# Nanobody design against a DUF4430 domain-containing protein

The target was a DUF4430 domain-containing protein from Bdellovibrionota, possibly a single domain of it. Its binding site consisted mostly of strands and loops, with many aromatic and aliphatic residues.

Target sequence: MKILTLLAAFFFTLNASATLSLVSHDGVHAFNLPLKQSDLGKSVGQLTIEMLELYQVDYQGSELGLNSVLNSPLGLDALVIISDQEMKSFGWCYSYNGVIPELYPNEVEIKSTTDSILWFWGYAHYLNGEWISQCSRD

Starting nanobody (VHH): QVQLVESGGGLVQPGGSLRLSCVDSRSFFGVLSMNWYRQAPGKERELVAALINDVITIYADSVKGRFTISRDNAKNTVYLQMRDLKPEDTAVYYCNLKYFGPYARDPWGQGTQVTVSS

Modelled complex:
Amino acid sequence: MKILTLLAAFFFTLNASATLSLVSHDGVHAFNLPLKQSDLGKSVGQLTIEMLELYQVDYQGSELGLNSVLNSPLGLDALVIISDQEMKSFGWCYSYNGVIPELYPNEVEIKSTTDSILWFWGYAHYLNGEWISQCSRD
Amino acid sequence: QVQLVESGGGLVQPGGSLRLSCVDSRSFFGVLSMNWYRQAPGKERELVAALINDVITIYADSVKGRFTISRDNAKNTVYLQMRDLKPEDTAVYYCNLKYFGPYARDPWGQGTQVTVSS
Repeated sequence: MKILTLLAAFFFTLNASATLSLVSHDGVHAFNLPLKQSDLGKSVGQLTIEMLELYQVDYQGSELGLNSVLNSPLGLDALVIISDQEMKSFGWCYSYNGVIPELYPNEVEIKSTTDSILWFWGYAHYLNGEWISQCSRD
Repeated sequence: QVQLVESGGGLVQPGGSLRLSCVDSRSFFGVLSMNWYRQAPGKERELVAALINDVITIYADSVKGRFTISRDNAKNTVYLQMRDLKPEDTAVYYCNLKYFGPYARDPWGQGTQVTVSS
């Protein structure tokens, strides 16, 4: 009897609109676009560019991905050299509901207004002649 | 679709020079490294040279001082300049691009043969 009461209360979940979000490389700025019904069927890449244009954020990139946002580092400036065999190359990554897709942003469709998409400053890890991971964070 | 086209291989005498080219058919968006590998008959493919973030060069010990990797951004072309070639440099040479992010497949060329013999 007491267990059924707990299970009934357990079925009420939070209904929250999620967002397309981007946090700047230095962590100082954050941009959030609440997902709308009219966004369903757009790609992550498409909506990302729409958000950056709407908020007048300086960027280099396309629906295929972001090179720079708010003058984030490029080339050597994005490279942390640990040794002659170990390096970290920083760049823009995205996650969809906490999972980093193995697809370009223009290939991932927005399926629900409750979804959460986050752009973050991550790194590829070079070790002993190989890139051993992508979009890592410490 | 991404296509890489290697060229510049051939038959050369010991001490000779060749320049390999690799042309990328799409823009240079998001490339982490441009790599040259080689594979001799009966051996595993080995890294020869890498250009990381368009700046840092890495070479196998066997080719240091003789090979130079470079890029022409205007032509979307990566080069491997090979000088003082030796018989042990005989192999099929492949270029490969590694892109930032865990996307799909990093493209490989079909290879170009380099033969060093007298």

All structures and effects were computed rather than measured, with each effect reflecting how a model rated the predicted interface. Numbering is sequential along each chain, without an antibody scheme. Every change was to the binder, and each variant was built on the baseline, the best design up to that point.

1. I56W and Y103I altered CDR2 and CDR3. Ile56 had rested on target Leu79 and Met87, and Tyr103 on target Tyr94, Glu102, Leu103 and Tyr104. The variant underperformed in silico and was dropped. Trp56 traded target Leu79 for Ile81, while Ile103 retained only target Tyr104. A poorer fit at either patch could have been responsible.

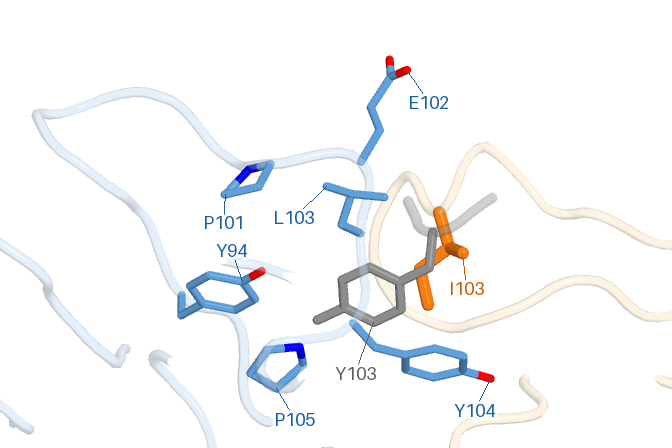
Y103I beside target Tyr94, Leu103 and Tyr104, with the old side chain gray, the new one orange and target residues blue. In every panel, a dashed line is a polar contact in that particular model; the text counts only contacts that most of the models share.

2. G30W enlarged a CDR1 glycine that had grazed target Asn67, and I58L reshaped a CDR2 side chain lying against target Tyr126. Predicted affinity fell, and the baseline stood. Trp30 packed against target Asn67 and Leu58 kept its partner, so the contacts did not explain the decline.

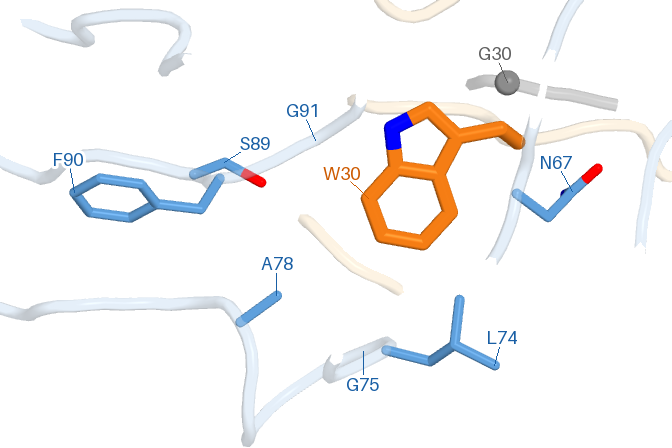
G30W near target Asn67, Leu74 and Phe90.

3. G30L replaced the same glycine beside target Asn67, while I52M replaced a CDR2 residue contacting target Met87, Tyr126 and Trp131. The pair came out far behind in the prediction and was discarded. Met52 kept those partners, and Leu30 only skimmed target Leu64 through Asn67. Together with variant 2, this suggested that CDR1 benefited from glycine's small size or backbone freedom, though position 30 was never changed alone.

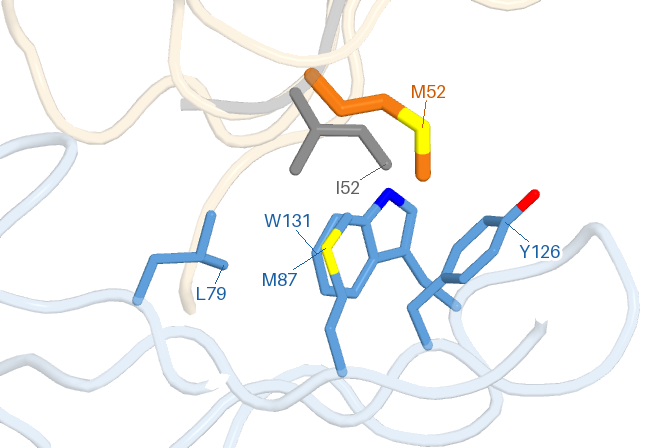
I52M among target Met87, Tyr126 and Trp131.

4. S33I removed a CDR1 serine hydrogen-bonded to target Trp131, and Y99S shortened a CDR3 residue whose backbone bonded to target Gln134. The changes were predicted to destabilize the complex greatly and were not kept. Neither new residue could be placed reliably, leaving no contacts from which to infer a cause.

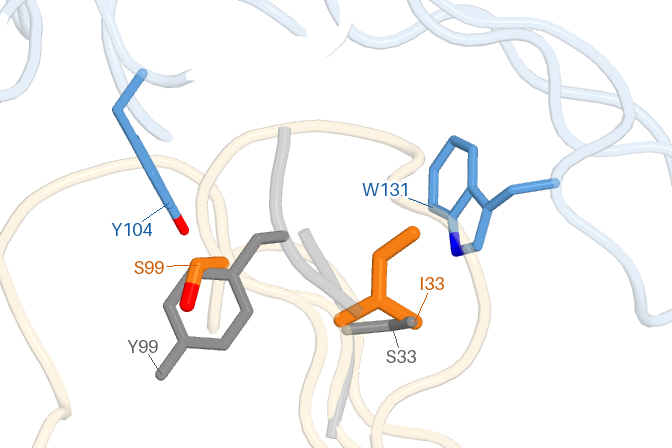
S33I and Y99S laid onto the baseline pose, with target Tyr104 and Trp131.

5. G101Q and Y103V redistributed bulk in CDR3. Gly101 had made a backbone hydrogen bond to target Gln134, and Tyr103 had covered target Tyr94 and Glu102 through Tyr104. The variant came out ahead in the prediction and became the baseline. Gln101 lay against target Tyr94 and hydrogen-bonded to the backbone of target Tyr94 and Pro101, while Val103 stayed on target Leu103 and Tyr104. The smaller valine may have made room for glutamine's amide to reach those backbone groups. CDR1 also rearranged: Arg26 met target Leu64, the Phe28 backbone bonded to target Asn67, and Ser33 left target Trp131.

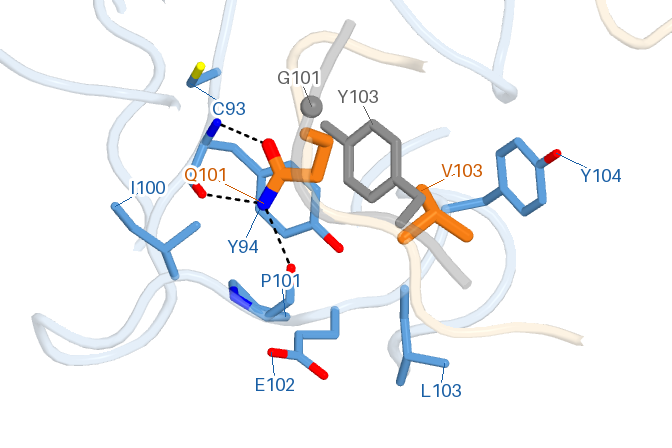
G101Q and Y103V with target Tyr94, Pro101, Leu103 and Tyr104.

6. I52K and I56V changed CDR2, where Ile52 now touched target Met87 and Trp131, and Ile56 touched target Leu79. Predicted affinity fell sharply, so both isoleucines stayed. Lys52 contacted target Tyr126 instead, and Val56 switched to target Met87. Placing a charge on this nonpolar surface was probably costly, although trimming position 56 may have contributed.

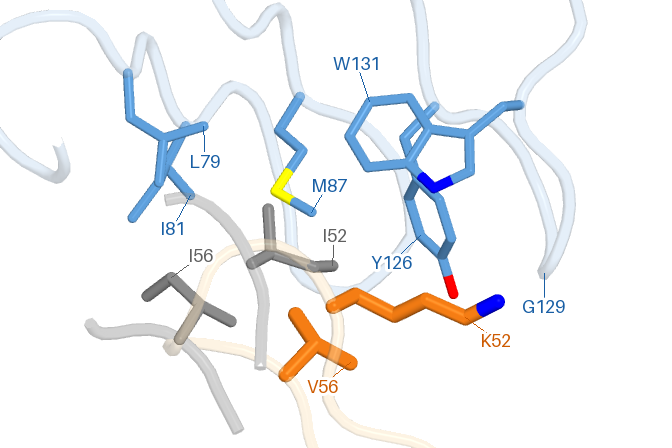
I52K and I56V near target Leu79, Met87, Tyr126 and Trp131.

7. S27A altered a CDR1 residue in slight contact with target Leu64. A104P altered a CDR3 residue that packed against target Glu102 and shared a backbone hydrogen bond with it. Predicted affinity was essentially unchanged, and the baseline stood. Ala27 had no lasting contact. Pro104, lacking an amide hydrogen, lost the bond but kept the packing, and a new contact between binder Pro102 and target Glu102 may have compensated.

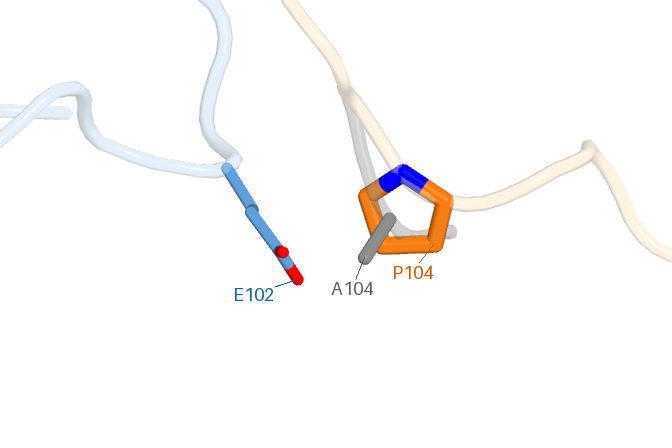
A104P beside target Glu102.

8. V31Y in CDR1 was paired with R105M in CDR3. Val31 had only brushed target Asn67, and Arg105 had no consistent partner. The variant underperformed in silico and was set aside. Neither new side chain engaged the target steadily, so the effect was probably indirect. Among several shifts, binder Pro102 lost target Ile100 and binder Val103 lost target Tyr104.

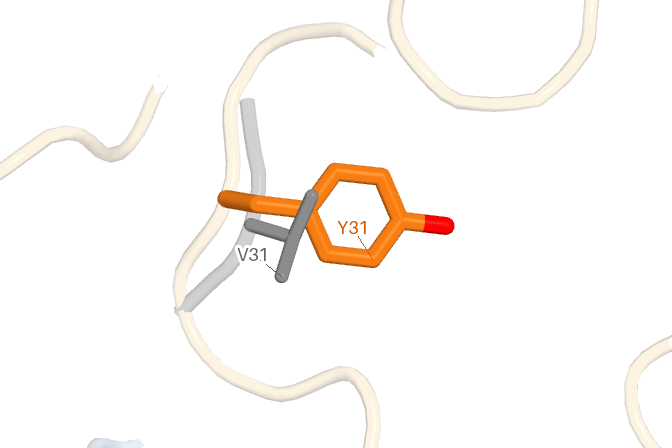
V31Y, with no target residue close enough to draw.

9. L32T and Y99R introduced more polar side chains. Leu32 in CDR1 had contacted target Ala124 and Trp131, while Tyr99 had leaned on target Tyr104 and bonded through its backbone to target Gln134. The variant came out about level in the prediction and was not adopted. Thr32 gave up target Trp131 but hydrogen-bonded to target Ser89, and Arg99 added a hydrogen bond to target Tyr104. Backbone bonds lost at binder Phe28 and Phe100 may have offset these gains.

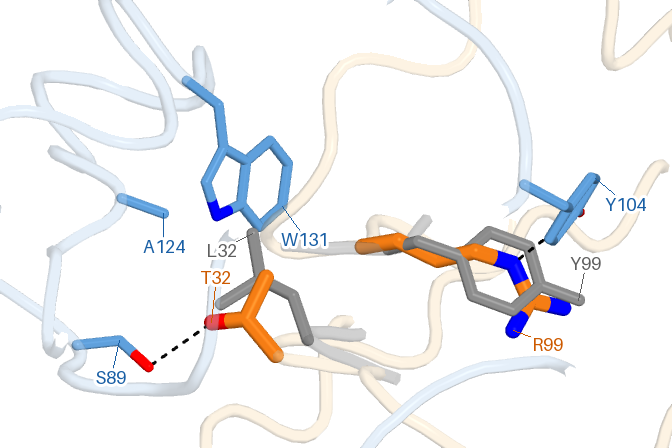
L32T and Y99R with target Ser89, Tyr104, Ala124 and Trp131.

10. R26I and A104Y replaced the residues lying against target Leu64 and Glu102, respectively. The pair performed much like the baseline in silico and was not kept. Both contacts persisted, as did the backbone bond to target Glu102, suggesting that side-chain identity mattered little at either position.

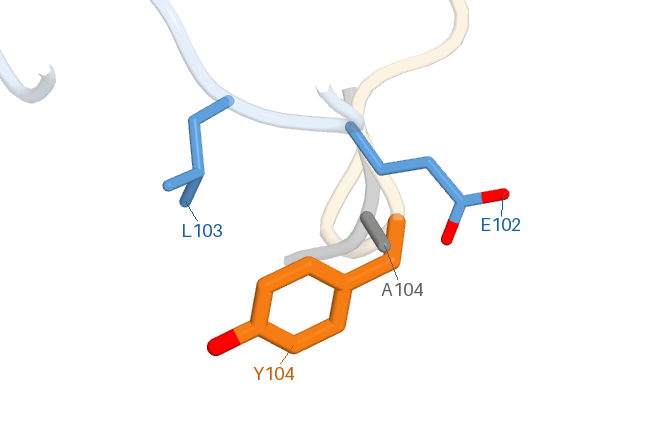
A104Y beside target Glu102 and Leu103.

11. R26H and Y99Q replaced the arginine on target Leu64 and the tyrosine on target Tyr104. Predicted affinity held roughly steady, and the baseline remained. His26 and Gln99 kept those partners, along with the backbone bond from position 99 to target Gln134. As in variant 9, a long polar side chain seemed able to stand in for the ring.

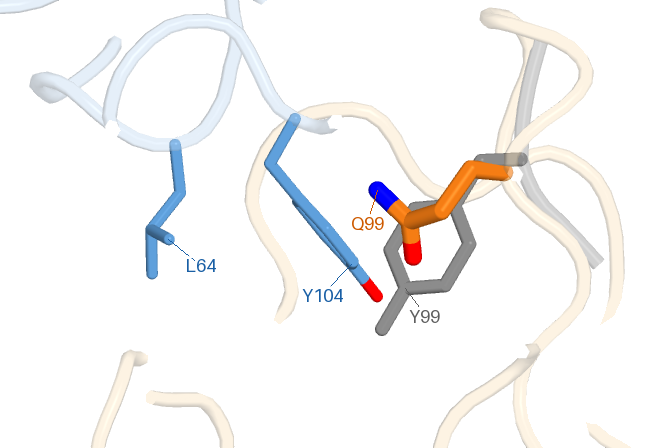
Y99Q near target Leu64 and Tyr104.

12. F29R replaced a CDR1 ring lying across target Gly61, Ser62, Leu64 and Gly65. N53I replaced a CDR2 asparagine that touched target Gly75 and Leu79 and hydrogen-bonded to target Ser89 and the Gly75 backbone. The pair was predicted to destabilize the complex severely and was rejected. The binder shifted, Arg29 found no stable partner, and CDR1 lost its backbone bonds to target Asn67. Ile53 touched target Leu76 and Leu79 but made no hydrogen bonds. Losing the ring, the polar anchor or both probably unseated the loops.

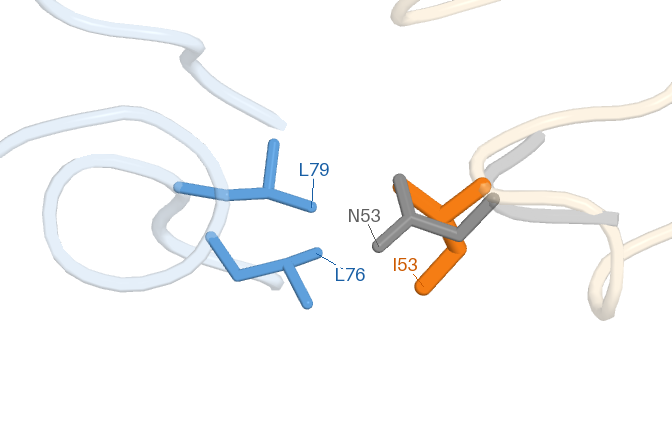
N53I near target Leu76 and Leu79, with the old binder laid onto the new pose.

13. F29Y added a hydroxyl to the ring on target Gly61, Ser62, Leu64 and Gly65, while L32I reshaped the residue on target Ala124 and Trp131. Predicted stability was about the same, and neither change was kept. Tyr29 preserved the ring's contacts, and Ile32 retained target Trp131. A flat aromatic face appeared to suit this glycine-containing stretch, where the target backbone is easy to approach.

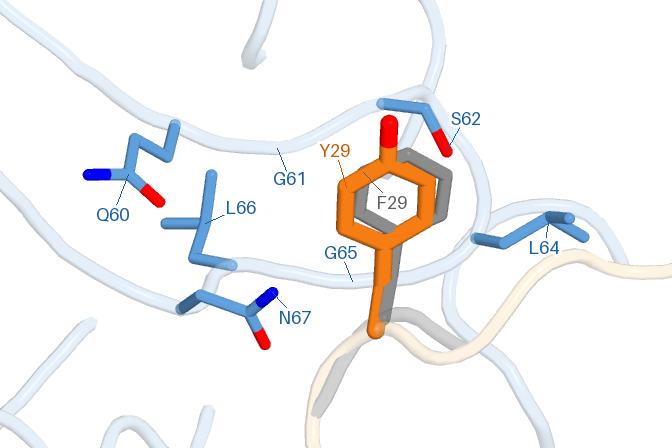
F29Y against target Gly61, Ser62, Leu64 and Gly65.

14. S27G removed the side chain grazing target Leu64, and N53Y replaced the asparagine bonded to target Gly75 and Ser89. Predicted affinity rose, and both changes entered the baseline. Gly27 made no persistent contact. Tyr53 nestled against target Leu74, Gly75, Ala78 and Leu79 and hydrogen-bonded to the backbone of target Phe90. Unlike isoleucine, it combined broader nonpolar packing with a polar anchor. That plausibly explained the gain, though added flexibility at position 27 could not be excluded.

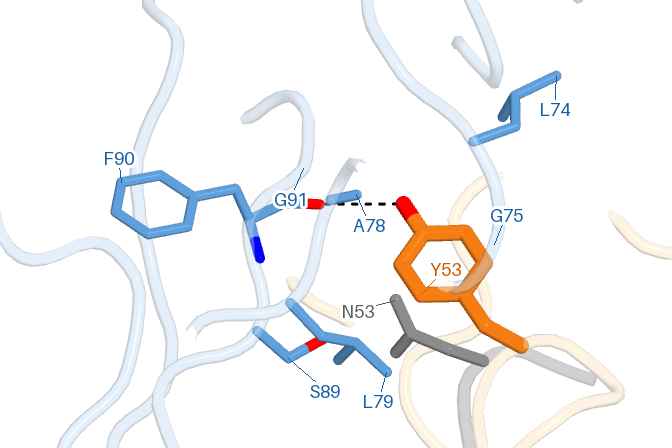
N53Y among target Leu74, Gly75, Ala78, Leu79 and Phe90.

15. L32Y enlarged the residue on target Ala124 and Trp131. F100Q replaced a CDR3 residue whose ring lay along target Ser89, Phe90 and Gly91 and whose backbone bonded to target Gln134. The variant came out far behind in the prediction and was dropped. Tyr32 kept its partners, but Gln100 retained only target Gly91, and binder Tyr53 lost target Leu74 and Ala78. A flexible amide was probably a poor substitute for the ring on this strand, although crowding by Tyr32 was also possible.

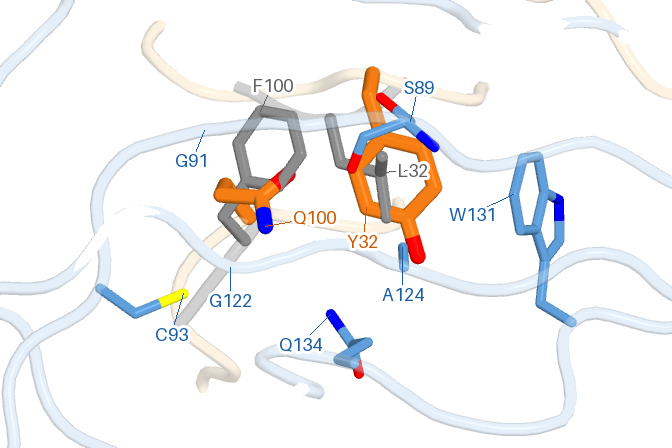
F100Q and L32Y with target Ser89, Gly91, Ala124 and Trp131.

The best design was variant 14, which carried S27G, N53Y, G101Q and Y103V. It far outperformed the starting nanobody in silico, and its interface was predicted with confidence.

Final sequence: QVQLVESGGGLVQPGGSLRLSCVDSRGFFGVLSMNWYRQAPGKERELVAALIYDVITIYADSVKGRFTISRDNAKNTVYLQMRDLKPEDTAVYYCNLKYFQPVARDPWGQGTQVTVSS

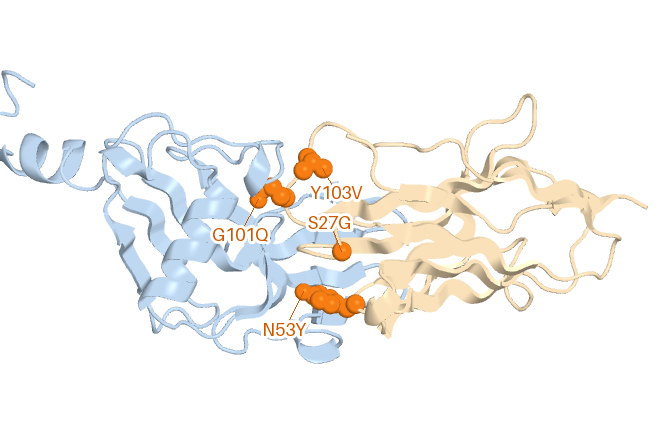
The final complex, with the target pale blue, the binder pale orange and side chains that differ from the start as orange spheres.

The predictions favored a binder that engaged this target with all three CDRs, though paired changes made each single-position preference an inference. In CDR1, they favored an aromatic ring at position 29 over target Gly61 to Gly65, and glycine at 30, with backbone bonds to target Asn67. In CDR2, they favored Tyr53, which both packed and hydrogen-bonded, and isoleucines at 52 and 56 on target Met87, Trp131 and Leu79. In CDR3, they favored Phe100 on the target's Ser89 to Gly91 strand, Gln101 bonding to target backbone beside a compact Val103, and backbone bonds to target Gln134.

Binder positions 26, 27 and 104 were permissive, while 32 accepted threonine or isoleucine and 99 accepted arginine or glutamine. The predictions disfavored variants with a positive charge at 29 or 52, added bulk at 30 or 31, a purely aliphatic side chain at 53, or no ring at 100.